A nanobody against a Campylobacterales baseplate assembly protein

The most distinctive residue of this site was a glutamate on one of the target's strands, which offered the starting nanobody both a charged side chain and a backbone to pair with. The target was a baseplate assembly protein from Campylobacterales, possibly a single domain of it. All structures and binding effects described here were computed, and none was measured.

Target sequence: MMKSIYLNSSSNTKFFSASEQESFNRILSTNLGSRVVRPYFGSELYTLIDGNMDDEWRLKFKKFTLEAFYDENHIPWDKRLNPSGVNITKLNATKNEVYTSIDFDKYSVETLMGGF

Starting nanobody: EVQLLESGGGLVQAGDSLRLSCAASGRTSGLVAYGWFRQAPGKEREFVAAIRGASGKTYYADSVKGRFTISRDNAKNTVYLQMNSLKPEDTAIYYCAAAENIVSGAIYRPEGYQYWGQGTQVTVSS

Modelled complex:
Amino acid sequence: MMKSIYLNSSSNTKFFSASEQESFNRILSTNLGSRVVRPYFGSELYTLIDGNMDDEWRLKFKKFTLEAFYDENHIPWDKRLNPSGVNITKLNATKNEVYTSIDFDKYSVETLMGGF
Amino acid sequence: EVQLLESGGGLVQAGDSLRLSCAASGRTSGLVAYGWFRQAPGKEREFVAAIRGASGKTYYADSVKGRFTISRDNAKNTVYLQMNSLKPEDTAIYYCAAAENIVSGAIYRPEGYQYWGQGTQVTVSS
Repeated sequence: MMKSIYLNSSSNTKFFSASEQESFNRILSTNLGSRVVRPYFGSELYTLIDGNMDDEWRLKFKKFTLEAFYDENHIPWDKRLNPSGVNITKLNATKNEVYTSIDFDKYSVETLMGGF
Repeated sequence: EVQLLESGGGLVQAGDSLRLSCAASGRTSGLVAYGWFRQAPGKEREFVAAIRGASGKTYYADSVKGRFTISRDNAKNTVYLQMNSLKPEDTAIYYCAAAENIVSGAIYRPEGYQYWGQGTQVTVSS
């Protein structure tokens, strides 16, 4: 039996269910990088459209992306999706796309956000 | 919808090289990771290699490290698996997989990927 098999079968690995995946995508209003970002109620991500992707823009992007998961009272729209942080892993200014890591308590999710 | 099509499989001799290709079509702009998995008869699908779109970081099963190389051609939306020094135990159906969202640690697991090809057979004779 190959050693890599047991390393790849860790029972602690988080996986998104189909409904979690759908909810995650809806909260961020991402459509595989092809749509203008239209987040759930309470997020200001739309204000970043056509902006320069400088340090201030990056800080706002992280703040607004995190806030998209929560309502105005800081309650998660979906209790399964309650992230604590957001990081930019790669910024593609030519295509106005951002590879984004969304941090939860015990895992992170990489996604691609566009439409800026 | 994303569609993945593998090609390049075949029958080769031990010690030979083979290059698999995975052409992605459809709404590919949102993909953040690609992987190769393989399944021998009577066995579960096992991880072979993966590449992240953002960093270009590559991941390999211990059994293939140093022999296999995953790469990506962004312009062609194609992922490759270069397989060198092939062994009879590499015989399997090889599947390409892709992810829109990848949970940390799930890059090694079939459950981490949302799209799959139909597979291409690789047979290595002694």

Numbering runs sequentially along each chain, without an antibody scheme. At the outset, the binder's CDR2 formed a salt bridge from Arg52 to that glutamate, target Glu110. CDR3 paired backbones with target Glu110 and Ser108 and lay against Phe15, while Val32 in CDR1 rested on target Tyr99 and residues 110 to 112.

1. The first trial changed binder serine 29 to phenylalanine. This CDR1 serine only grazed target Leu32, Gly33, Glu97 and Leu112. The predicted consequence for complex formation was a loss, and the starting design stayed. The variant could not be placed reliably on the target, which the serine's faint contacts did not explain.

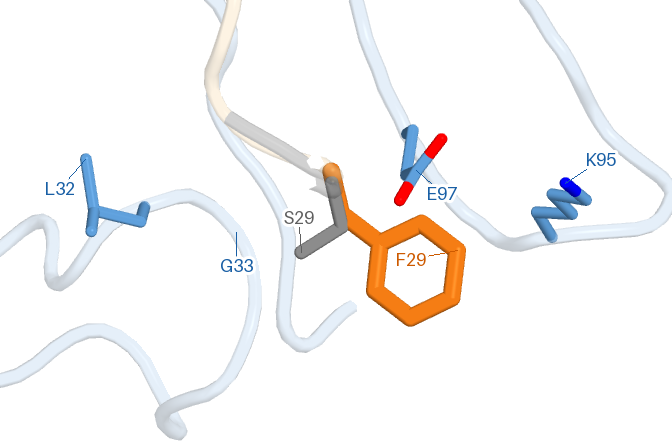
Serine 29 (gray) to phenylalanine (orange), overlaid on the earlier pose, with target Leu32, Gly33, Lys95 and Glu97 in blue. The close-ups each come from a single predicted structure, whose polar contacts are dashed; only those that persist from model to model count as bonds in the text.

2. Three CDR3 swaps came together: asparagine 101 to aspartate, tyrosine 108 to proline and glycine 112 to aspartate. Asn101 hydrogen-bonded to target Gln21, Asn25 and Thr111 and leaned on Phe24; Tyr108 met target Asn8, and Gly112 brushed Phe15. According to the prediction, the binder held the target less well. No dependable pose emerged. Aspartate lacks asparagine's side-chain hydrogen-bond donor, one possible cause among several.

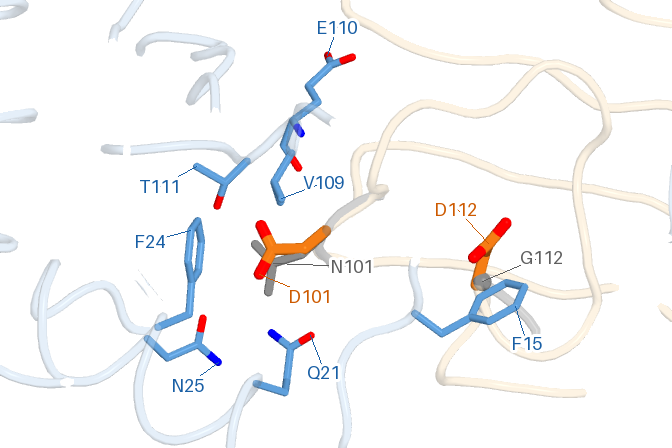
Asparagine 101 and glycine 112 to aspartate, overlaid on the earlier pose near target Phe15, Gln21, Asn25 and Thr111.

3. Next came arginine 52 to tyrosine, valine 103 to leucine and tyrosine 108 to tryptophan. Arg52 made the salt bridge, Val103 nestled against target Lys14, Phe16 and Tyr107, and Tyr108 touched target Asn8. Predicted affinity went down, and the binding mode became uncertain. Removing the charge opposite Glu110 or reshaping the valine could each have contributed.

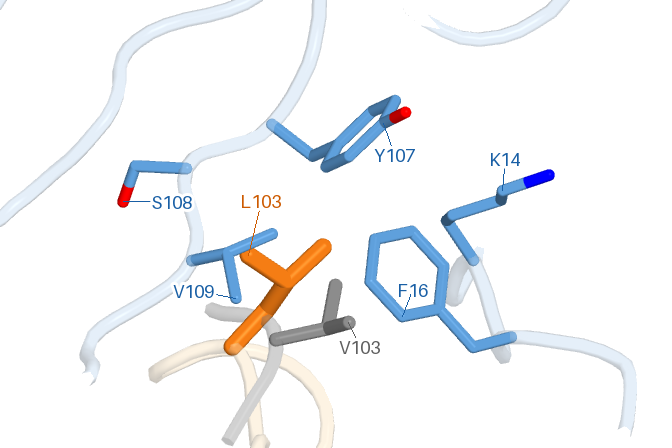
Valine 103 to leucine, overlaid on the earlier pose beside target Lys14, Phe16 and Tyr107.

4. This trial combined glycine 105 to proline, tyrosine 108 to tryptophan and arginine 109 to proline. Gly105 skimmed target Thr13, Tyr108 met Asn8, and Arg109 lay against target Ser9 and Phe15 while hydrogen-bonding to the Ser10 backbone. The variant showed poorer predicted binding, with no trustworthy placement. Prolines restrict the backbone and may have distorted CDR3.

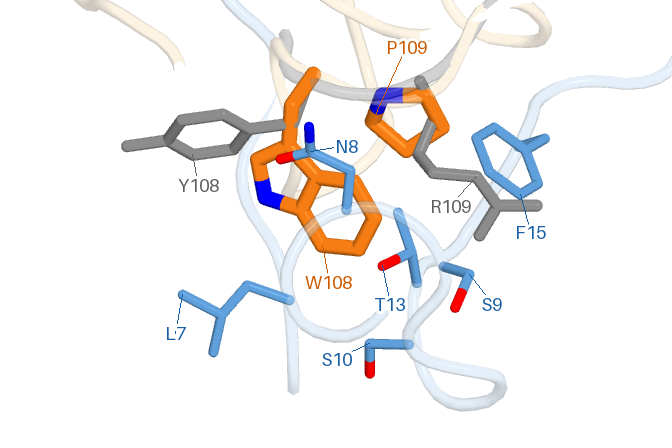
Arginine 109 to proline and tyrosine 108 to tryptophan, overlaid on the earlier pose near target Asn8, Ser9, Ser10 and Phe15.

5. Binder valine 103 to isoleucine was tried alone, at the contact with target Lys14, Phe16 and Tyr107. For the complex, the computed result was a loss, and the starting design still stood. The pose was no longer well defined. Isoleucine adds only one carbon, suggesting that this niche had little room to spare.

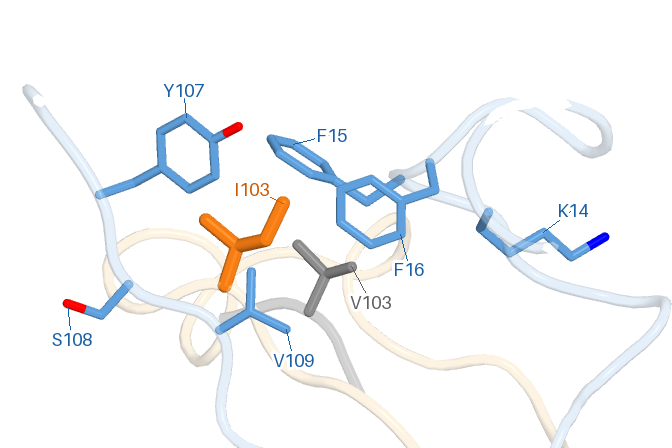
Valine 103 to isoleucine among target Lys14, Phe15, Phe16 and Tyr107.

6. Binder isoleucine 102 to leucine was also tried alone. The isoleucine's backbone hydrogen-bonded to that of target Glu110. The prediction made the binder far better at holding the target, and this became the best design so far. Leucine kept the same bond, so the contacts did not explain the gain. Moving the side-chain branch away from the backbone may have let CDR3 settle more comfortably.

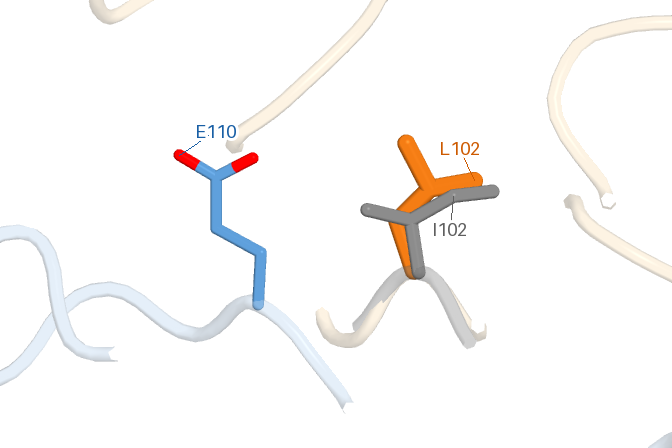
Isoleucine 102 to leucine beside target Glu110.

7. With Leu102 carried forward, the swaps were serine 29 to glutamine, glutamate 100 to lysine and glutamate 111 to leucine. Ser29 lightly touched target Glu97 and Leu112, Glu100 hydrogen-bonded to target Asn25, and Glu111 rested on Phe15. Expected affinity fell steeply, and no convincing complex formed. CDR3 had become considerably more positive, which may have mattered, though no swap was isolated.

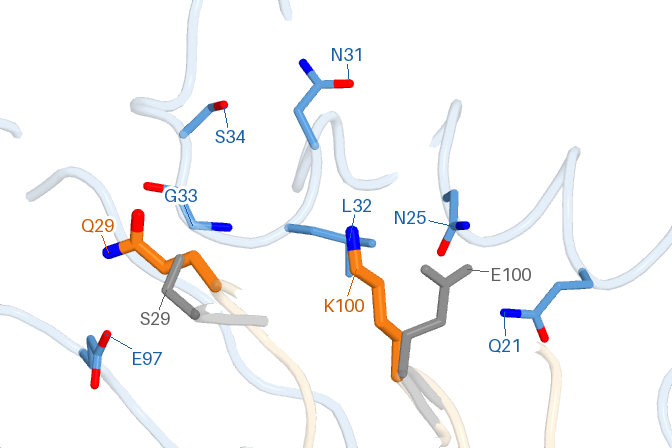
Glutamate 100 to lysine and serine 29 to glutamine, overlaid on the earlier pose near target Gln21, Asn25, Leu32 and Glu97.

8. The binder next received glycine 53 to arginine, glycine 105 to threonine and alanine 106 to leucine. Gly53 grazed target Tyr99, Gly105 brushed Leu7 and Ser11, and Ala106 sat against Phe15. This variant showed much poorer modelled binding and could not be positioned with confidence. The added bulk in CDR3 may have crowded the target's loop.

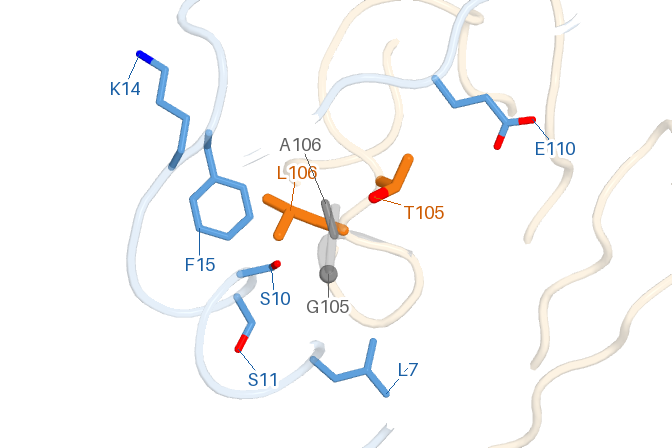
Glycine 105 to threonine and alanine 106 to leucine, overlaid on the earlier pose near target Leu7, Ser11 and Phe15.

9. Glycine 30 to leucine, arginine 52 to leucine and asparagine 101 to threonine spanned the three binding loops. Gly30 skimmed target Leu112, Arg52 paired with Glu110, and Asn101 bonded to target Asn25 and Thr111. The predicted consequence was a large loss, leaving the pose unresolved. Leucine cannot form a salt bridge and threonine has less reach than asparagine, so either polar anchor could have been responsible.

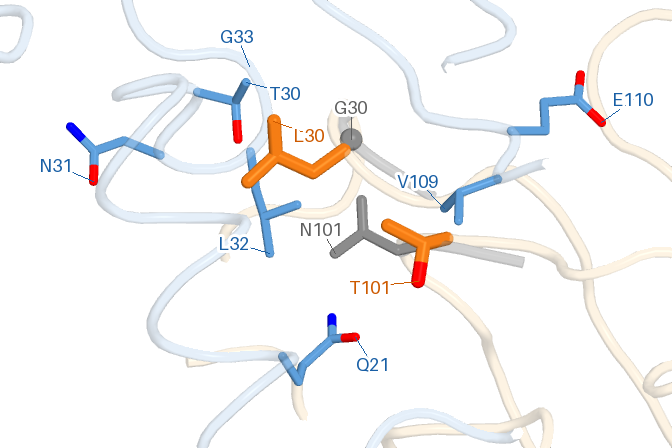
Asparagine 101 to threonine and glycine 30 to leucine, overlaid on the earlier pose near target Gln21, Leu32 and Glu110.

10. The only swap here was binder glycine 105 to valine, where the glycine just reached target Leu7 and Ser11. By the prediction, the binder held the target far less well, and its placement was unreliable. Together with the proline and threonine variants, this suggested that the position needed glycine's small size or backbone freedom.

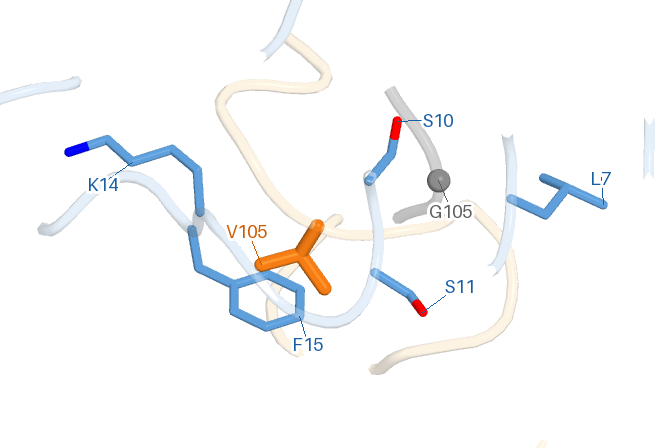
Glycine 105 to valine, overlaid on the earlier pose beside target Leu7, Ser10 and Ser11.

11. This trial took alanine 54 to tryptophan, asparagine 101 to arginine and tyrosine 108 to leucine. Ala54 lay against target Lys90 and Tyr99, with a backbone hydrogen bond to the lysine. Asn101 bonded to target Asn25 and Thr111, and Tyr108 now touched Leu7. Computed affinity dropped sharply, with no settled pose. Tryptophan and arginine were plausibly too large for these close contacts.

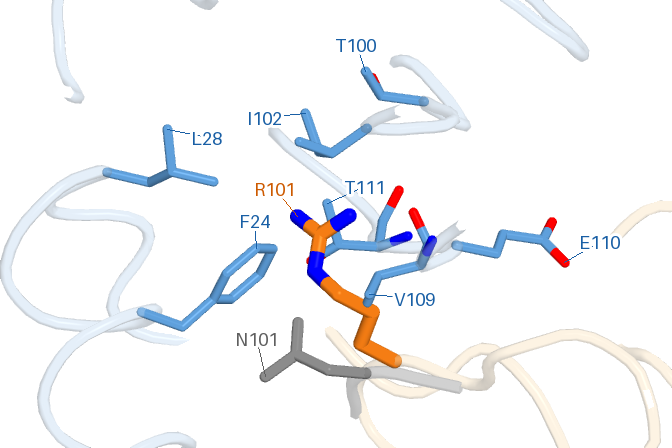
Asparagine 101 to arginine, overlaid on the earlier pose near target Phe24, Leu28 and Thr111.

12. The swaps were serine 29 to phenylalanine, leucine 31 to isoleucine and glycine 53 to leucine. Ser29 grazed target Glu97 and Leu112, Leu31 grazed Leu112, and Gly53 brushed Tyr99. The variant showed better predicted binding and became the best design so far. Phe29 spread over target Gly33, Leu112, Met113 and Gly114, Leu53 rested on Tyr99, and Ile31 stayed marginal. Covering more nonpolar surface probably helped. Since Phe29 alone had fared worse in the first trial, its effect apparently depended on Leu102 or the accompanying swaps.

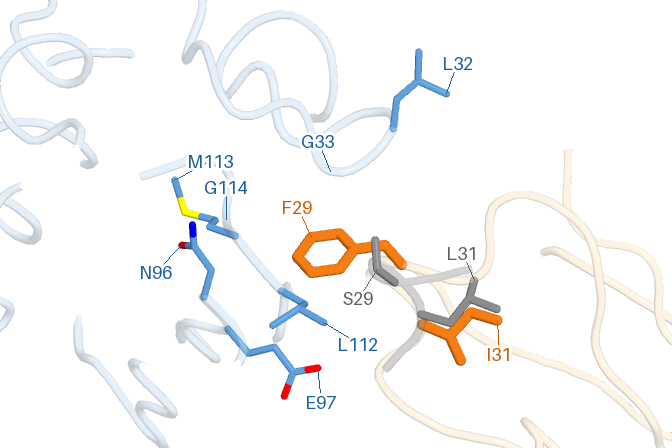
Serine 29 to phenylalanine and leucine 31 to isoleucine near target Gly33, Leu112, Met113 and Gly114.

13. On that design came glutamate 100 to asparagine, serine 104 to methionine and arginine 109 to tyrosine. Glu100 bonded to target Asn25, Ser104 held the target Ser108 backbone through both main chain and hydroxyl, and Arg109 lay on Phe15. The computed effect on the complex was a large loss. Asn100 only skimmed target Glu110 and Thr111, Tyr109 touched Thr13 and Phe15, and binder Val32 lost contact with Glu110. Met104 kept the backbone pairing and leaned on Ser108, but the missing hydroxyl bond may have been costly.

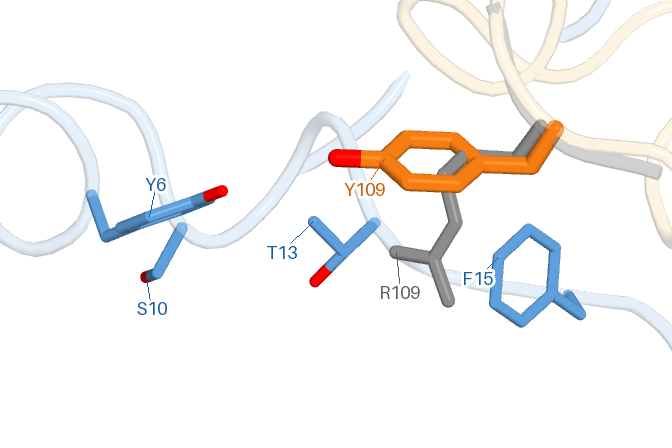
Arginine 109 to tyrosine near target Tyr6, Ser10, Thr13 and Phe15.

14. Arginine 52 to leucine was joined by leucine 102 to glutamate and serine 104 to aspartate. Arg52 and Leu102 both engaged target Glu110, and Ser104 bonded to Ser108. The prediction left the binder much worse at holding the target, with no credible pose. Removing a positive charge and adding negative ones near Glu110 likely created repulsion.

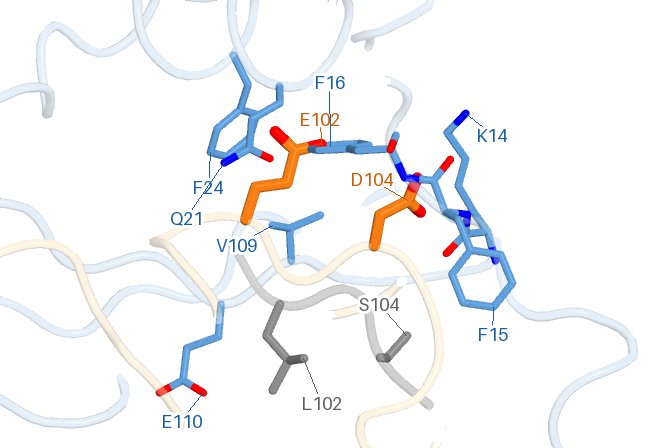
Serine 104 to aspartate and leucine 102 to glutamate, overlaid on the earlier pose near target Lys14, Val109 and Glu110.

15. In CDR3, the swaps were glutamate 100 to glycine, alanine 106 to serine and tyrosine 108 to glycine. Glu100 bonded to target Asn25, Ala106 touched Phe15, and Tyr108 no longer had a consistent partner. Predicted affinity went up, giving a new best design so far. Gly100 brushed target residues 110 to 112, Ser106 stayed on Phe15, and Gly108 grazed Leu7. Binder Phe47 and Tyr59 gained contacts with target Leu7 and Ile5 respectively, and the Gly105 backbone bonded to Thr13, although Asn101 lost a bond to Gln21. Shedding bulk may have let the target's N-terminal stretch approach, and the Glu100 bond was evidently dispensable here.

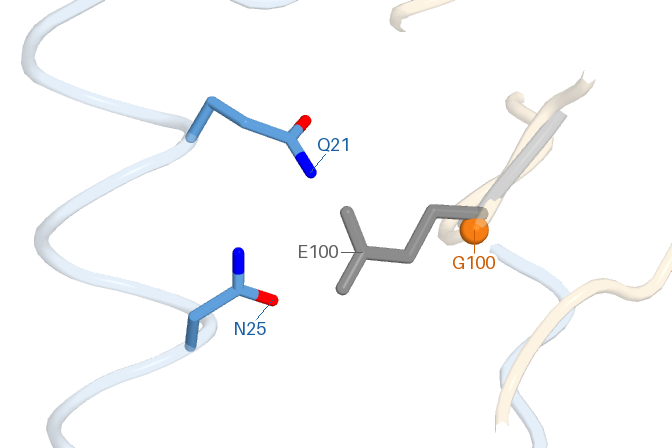
Glutamate 100 to glycine near target Gln21 and Asn25.

16. Building on this, the trial changed arginine 52 to glycine, isoleucine 107 to leucine and arginine 109 to glycine. These binder residues met target Glu110, Leu7 and Phe15 respectively. The variant showed far poorer predicted binding, and its position was indeterminate. Losing the salt bridge and the cover over Phe15 was a likely, though unseparated, cause.

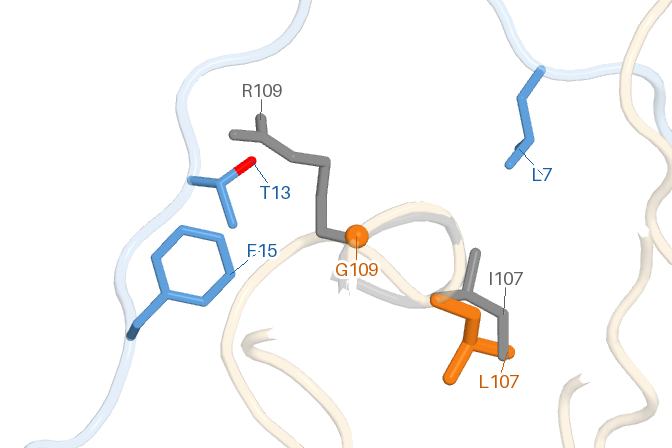
Arginine 109 to glycine and isoleucine 107 to leucine, overlaid on the earlier pose near target Leu7, Thr13 and Phe15.

The overall best was the design from trial 15, carrying Phe29, Ile31, Leu53, Gly100, Leu102, Ser106 and Gly108. It was predicted to bind far better than the start, with a confidently modelled interface.

Final nanobody: EVQLLESGGGLVQAGDSLRLSCAASGRTFGIVAYGWFRQAPGKEREFVAAIRLASGKTYYADSVKGRFTISRDNAKNTVYLQMNSLKPEDTAIYYCAAAGNLVSGSIGRPEGYQYWGQGTQVTVSS

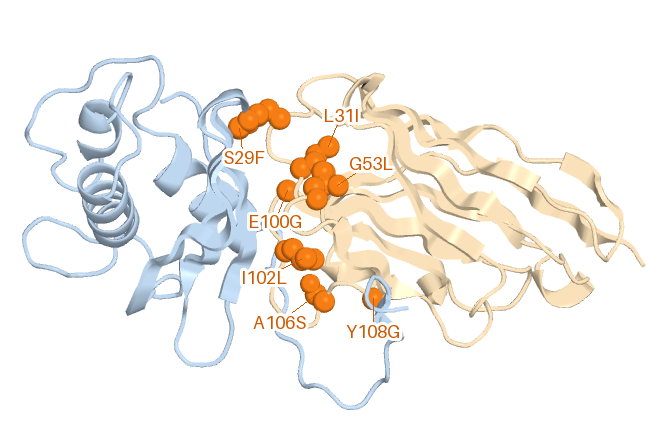
The final complex, with the target pale blue, the binder pale orange and side chains changed from the start as orange spheres.

The predictions favored a binder that paired backbones with the target in two places: through CDR3 residues 102 and 104 at target Glu110 and Ser108, and through Thr58 and Tyr60 at target Ile5 and Leu7. Within CDR3, single swaps supported leucine at 102, a compact valine at 103 and glycine at 105. Evidence from combined swaps favored keeping Arg52 opposite Glu110, Asn101 between target Asn25 and Thr111, and the Ser104 hydroxyl. It also favored nonpolar side chains at 29 and 53, over target Leu112 and Tyr99, and small residues at 100, 106 and 108. The changes to avoid, on these predictions, were extra bulk at 103 or 105 and, less certainly, prolines in CDR3, acidic residues near Glu110 and loss of the salt bridge.